Q: What is the target, and where does the binder sit on it?

A: It is a lipocalin-like domain-containing protein from Ectothiorhodospira mobilis, possibly just one domain of it. The binder, a nanobody, sits on a patch of strands, the neighbouring loops and a short helical stretch near the C-terminus. All structures and outcomes here are model predictions, so experiments might show something different.

Q: Here is the target sequence: MPLLGCLSGCGPEAPLPHLGIWEVTRVVATEEGEEEADRKDALVGQRAVYTRHMAHFESMQCLRPQYTREPMPAGAGEPAVAGVEQAGSLQERIIISCRGKTLPPEQGGMLYLRDRDTLLMTWEGGILYLQRRSQGPSASY

And the starting nanobody, numbered sequentially rather than by an antibody scheme: QVQLVESGGGLVQVGGSLRLSCVVSGSLSSNDFIGWYRQAPGKRREMVADIIGDDYTFYAGSVKGRFTISRDNAKKTSYLQMNNVKPEDTGVYYCRLWSEREYWGQGTQVTVSS

What touches what at the outset?

A: In CDR1, N31 lies against target P137, and F33 against target V49 and M54. In CDR2, I52 meets target P137, Y56 meets I21 and S134, and F58 covers R47, V49 and H56. In CDR3, R96 hydrogen-bonds to target Q61, and W98 spreads over M54, H56 and Q61 to L63.

Q: How does the S30A+D55N+R96H mutant compare with the starting design?

A: It falls short in predicted affinity, with no reliable pose. R96 had the hydrogen bond to target Q61, which a shorter histidine may not reach. S30 in CDR1 only grazed target P137, as D55 in CDR2 did R47. Any of these mutations could be responsible.

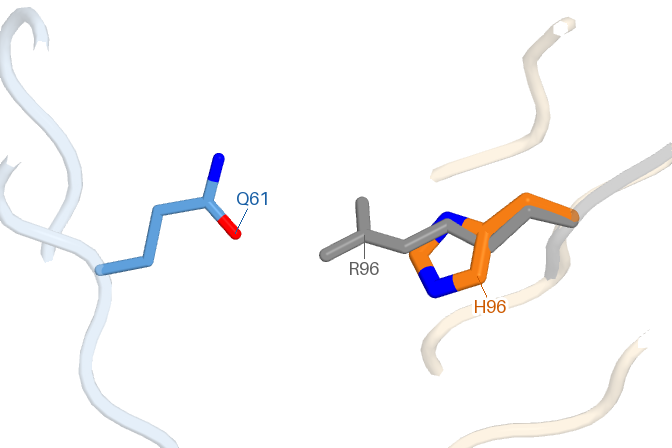
R96H near target Q61, laid onto the earlier pose, with the old side chain gray, the new one orange and target residues blue. Throughout, dashed lines are the polar contacts of just the one model drawn; the text follows the consensus of the predictions, so the two can differ.

Q: What is the effect of E100Q?

A: Negative, as modelled. E100 in CDR3 only brushed target L63 and R64, yet the mutant has no dependable pose. Losing a negative charge near that arginine may matter, but such faint contacts explain little.

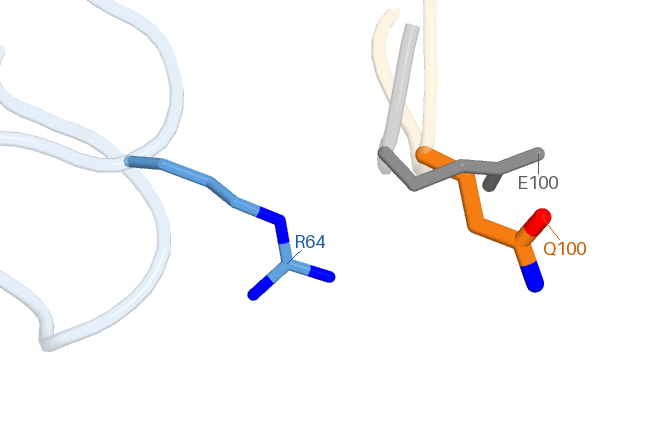
E100Q beside target R64.

Q: Say we put in D32N+Y56H+F58V. Gain, loss or no real change?

A: A predicted loss, without a clear pose. D32 in CDR1 had no lasting contact, but Y56 hydrogen-bonded to target S134 and lay on I21, and F58 covered target R47, V49 and H56. Shrinking both aromatics plausibly costs packing, though the mutations cannot be separated.

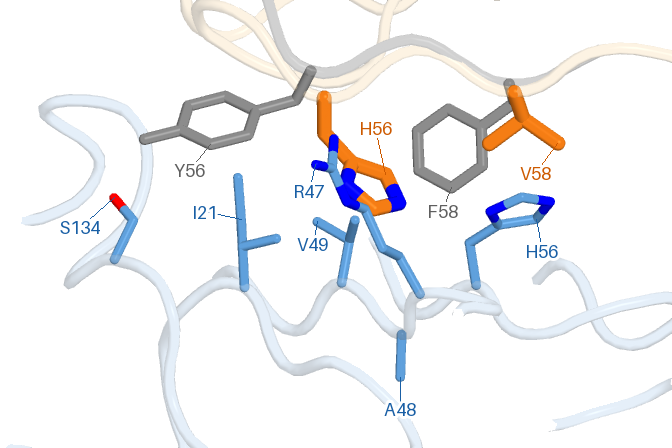
F58V and Y56H, laid onto the earlier pose, near target I21, R47, V49, H56 and S134.

Q: Would I52Y+W98I+S99G make binding worse or better?

A: Far better, by prediction, and this becomes the running best. I52 reached only target P137, whereas tyrosine also spans I21, V49 and T51, a largely nonpolar surface suited to a broad ring. I98 trades tryptophan's wide footprint for target H53 and L63. S99 skimmed target M54 and L63, while G99 hydrogen-bonds through its backbone to H53 and R64.

The pose shifts too: binder F33 gains target T51, binder D50 packs against and hydrogen-bonds to target H56, and binder F58 leaves target R47. The credit belongs to the mutations as a set.

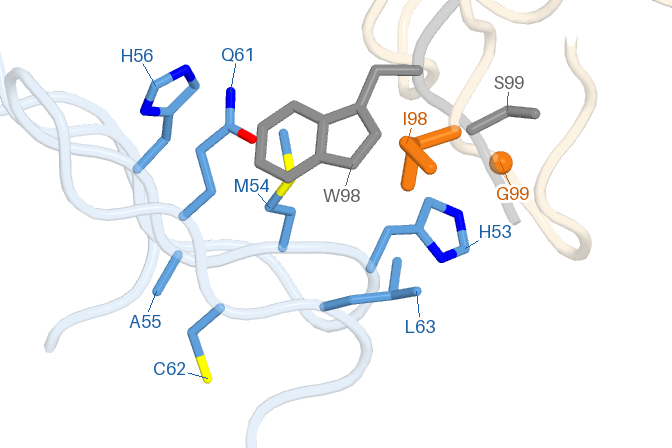
W98I and S99G among target H53, M54, H56, Q61 and L63.

Q: How does F58L compare with the running best?

A: It falls far short in the prediction, with no convincing placement. F58 rested on target V49 and H56. Leucine is also hydrophobic, so the ring's size and flat face probably matter.

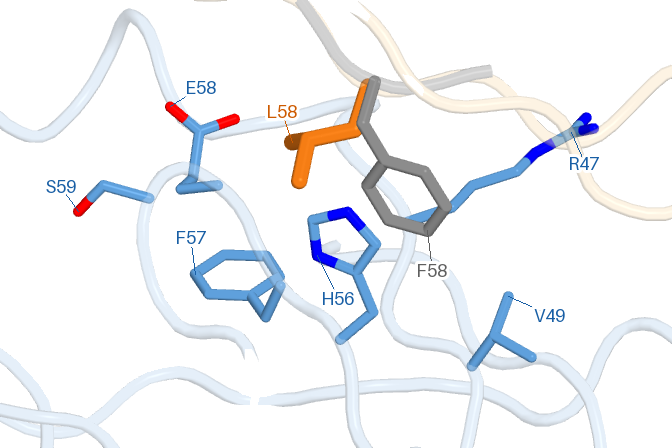
F58L, laid onto the earlier pose, near target R47, V49, H56 and F57.

Q: What is the effect of Y52Q?

A: Strongly negative in the model, and no pose is trustworthy. A flexible, polar glutamine seems a poor substitute for the ring lying across target I21, V49, T51 and P137.

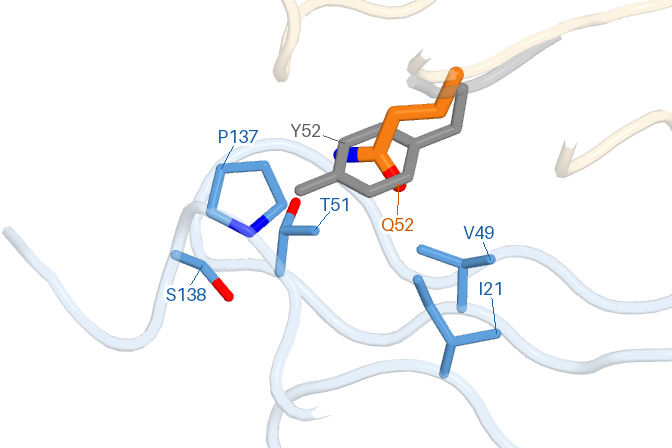
Y52Q, laid onto the earlier pose, near target I21, V49, T51 and P137.

Q: Say we try Y52V. Gain or loss?

A: A large predicted loss, again without a settled pose. Valine is nonpolar but probably too short to bridge target I21, V49, T51 and P137 as tyrosine does.

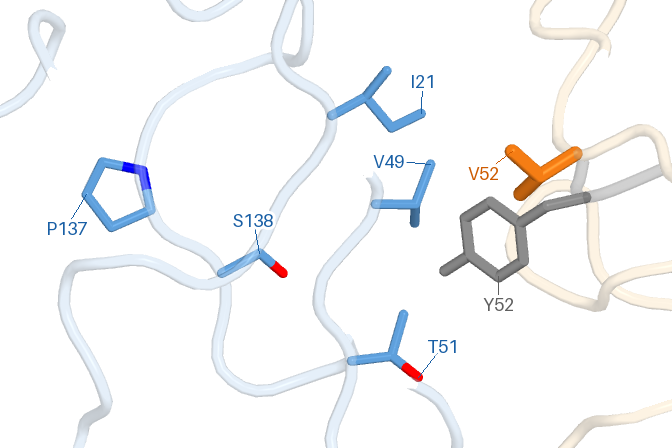
Y52V near target I21, V49, T51 and P137.

Q: Would N31D make things worse or better?

A: Better, as computed, and it joins the running best. In the shifted pose, N31 only grazed target T51, H53 and P137. Aspartate hydrogen-bonds to H53 and settles against P137, and a carboxylate is a natural partner for histidine. Packing on target H53 also passes from binder I98 to E100.

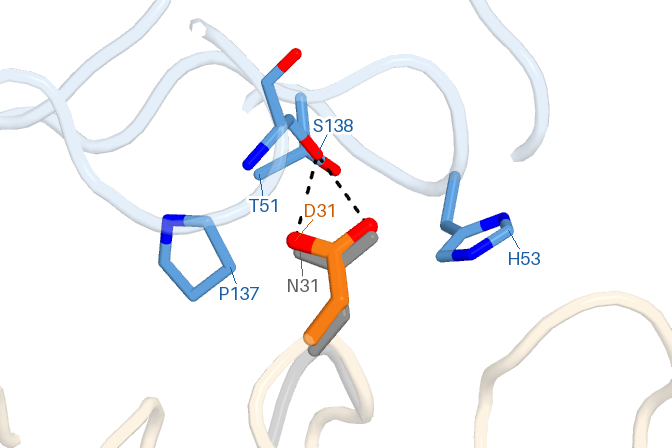
N31D near target T51, H53, P137 and S138.

Q: How does R101S compare?

A: Its predicted affinity closely matches the running best, which stays. Arginine and serine at this CDR3 position both just skim target R64. The hydrogen bond from binder D31 to target H53 disappears at no evident cost, so that bond may not be the whole reason D31 helps.

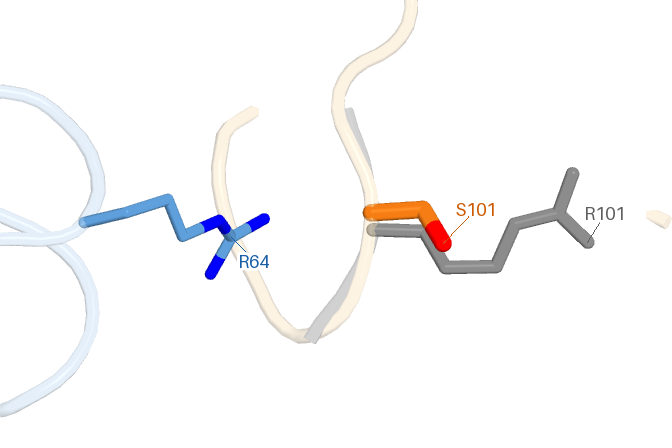
R101S beside target R64.

Q: What does F33L do to binding?

A: Its predicted effect is strongly negative, with no reliable pose. F33 sits centrally, on target V49, T51, M54 and H56, and the smaller leucine probably cannot fill that space.

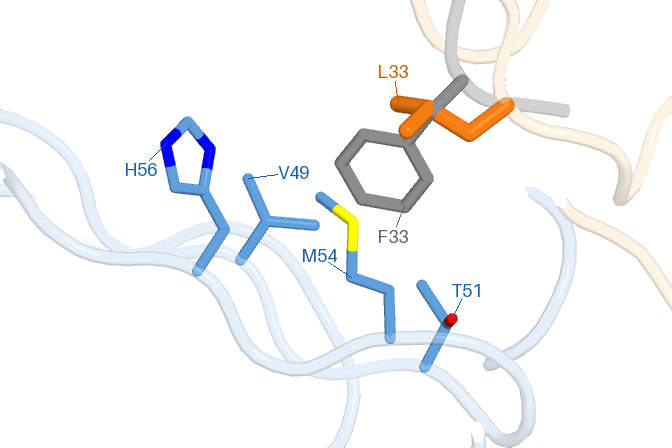
F33L near target V49, T51, M54 and H56.

Q: Say we introduce F33K. Gain, loss or no real change?

A: A large loss in the model, which finds no firm placement. Lysine removes the ring and would put a charge against target V49 and M54, where shedding its water is likely costly.

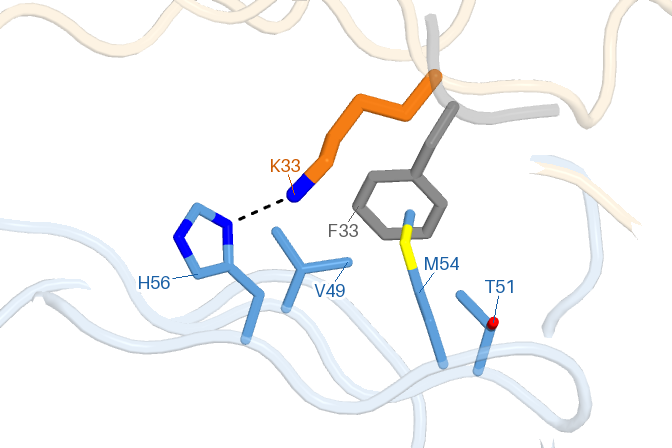
F33K near target V49, T51, M54 and H56.

Q: With D31 now in place, would Y52V be worse or better?

A: Far worse, by prediction. This time there is a pose: valine keeps target P137 but loses I21, V49 and T51. Binder D31 loses its hydrogen bond to target H53, and binder F33 and D50 lose contacts with target H56. Binder Y56 regains target S134 and binder R96 regains Q61, without making up the difference. Tyrosine seems to steady its neighbours too.

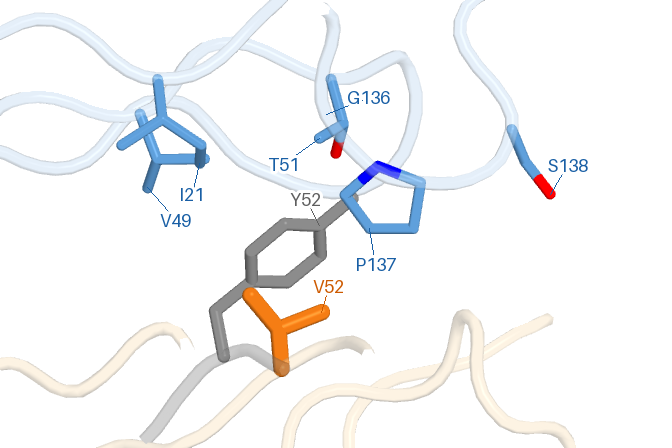
Y52V near target I21, V49, T51, G136 and P137.

Q: How does F33R compare with the running best?

A: It is expected to bind far more weakly, and its pose is uncertain. Arginine has a flat end, but it is charged and flexible. Taken with leucine and lysine, this suggests that target V49, T51, M54 and H56 favor an uncharged ring.

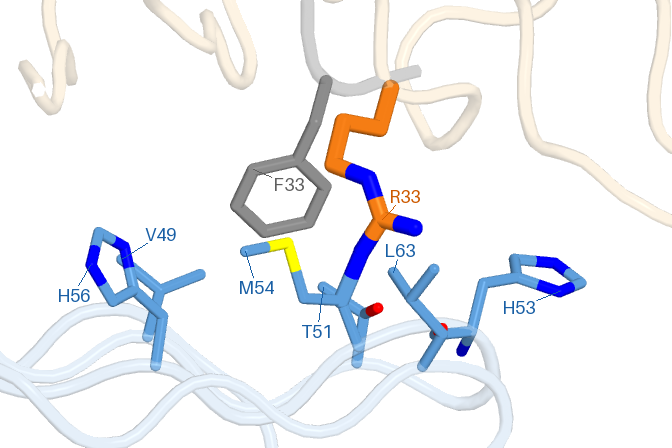
F33R near target V49, T51, H53, M54 and H56.

Q: What is the effect of Y52A?

A: Strongly negative, as computed, with no dependable pose. A methyl group would leave most of the surface over target I21, V49, T51 and P137 bare.

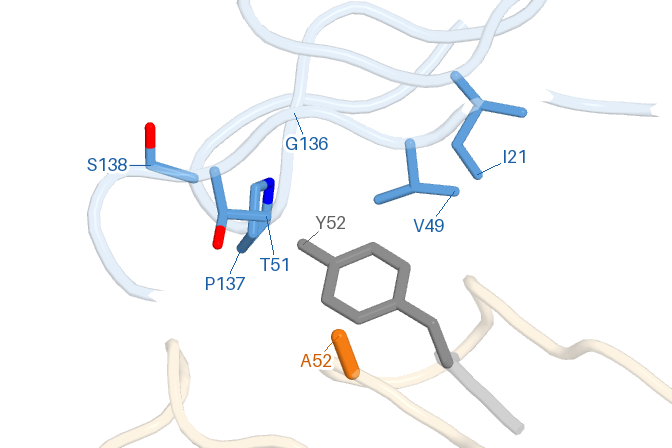
Y52A near target I21, V49, T51 and P137.

Q: Say we make G99N. Gain, loss or no real change?

A: No real change is predicted, so glycine stays. The backbone hydrogen bond to target H53 survives, which may be why a side chain is tolerated, though the one to R64 goes. Binder R96 replaces D50 in bonding to target Q61, binder D31 loses its bond to H53, and binder F58 leaves target F57.

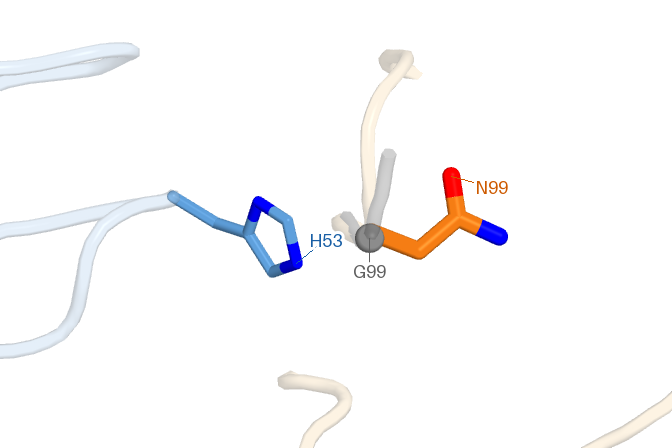
G99N beside target H53.

Q: Would Y56D be worse or better?

A: Neither, in the model, so it is not kept. Binder Y56 lay against target I21 and R47. Aspartate still touches I21 and forms a salt bridge with R47, which perhaps offsets the lost ring.

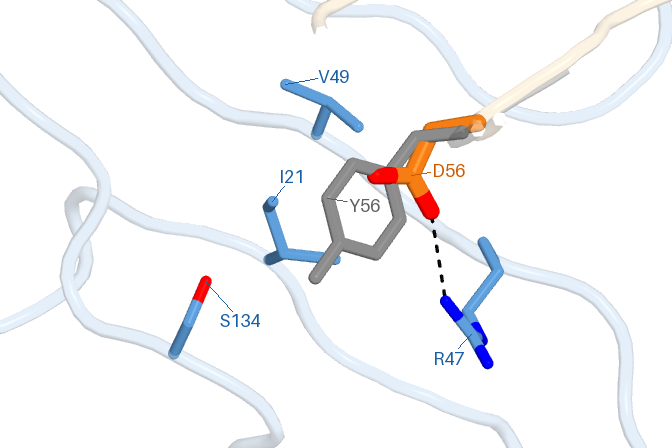
Y56D near target I21, R47, V49 and S134.

Q: How does Y56V compare?

A: It outperforms the running best in predicted affinity and takes its place. Valine keeps tyrosine's contacts with target I21 and R47 and adds V49, while binder I98 regains target H53. A compact, branched side chain may nestle into this nonpolar patch better than tyrosine or aspartate.

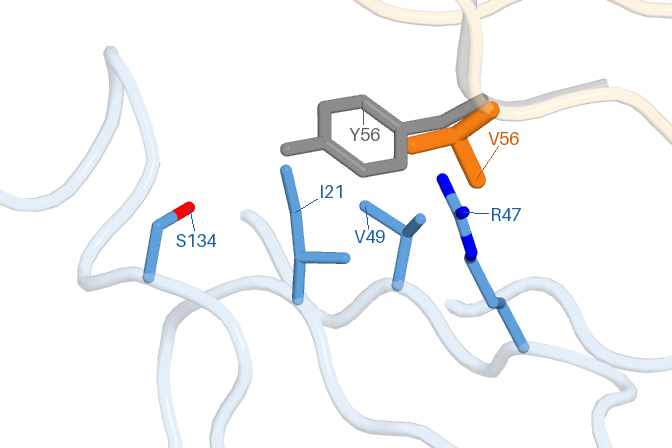
Y56V near target I21, R47, V49 and S134.

Q: Which design is best overall?

A: The one carrying N31D+I52Y+Y56V+W98I+S99G, predicted to bind far better than the start and with a confidently modelled interface.

Its sequence is: QVQLVESGGGLVQVGGSLRLSCVVSGSLSSDDFIGWYRQAPGKRREMVADIYGDDVTFYAGSVKGRFTISRDNAKKTSYLQMNNVKPEDTGVYYCRLIGEREYWGQGTQVTVSS

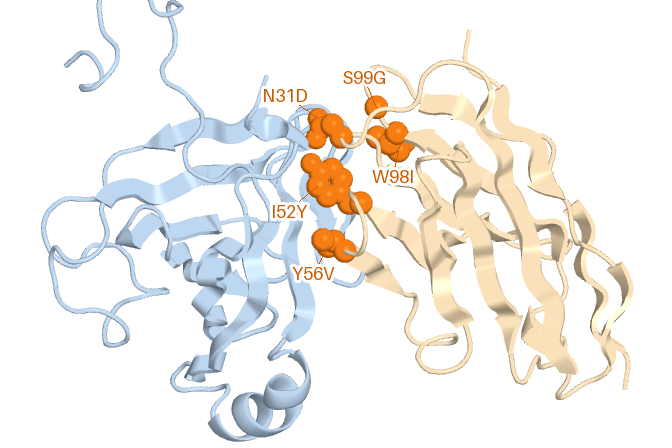
The final complex, with the target pale blue, the binder pale orange and side chains that differ from the start as orange spheres.

Q: So what does this target want from a binder?

A: The predictions favor an aromatic core around target V49: binder F33 toward T51, M54 and H56, binder Y52 toward I21 and P137, and binder F58 toward H56 and F57. Beside it, they favor a compact hydrophobic residue at binder position 56 and aspartate at 31, near target H53. In CDR3, I98 and the backbone of G99 also meet target H53, though neither mutation's benefit is isolated.

Polar contacts surround the core, with binder D50 bonding to target H56 and Q61, and binder D55 pairing with target R47. The nanobody's framework adds Y37 to target Q61 and K64 to target E58. Their individual worth is unknown.

Binder positions 99 and 101 look tolerant of the substitutions tried. The predictions argue against replacing the rings at 33, 52 or 58 with smaller or non-aromatic side chains, against positive charge at 33 and, on the starting design's evidence alone, against neutralizing E100.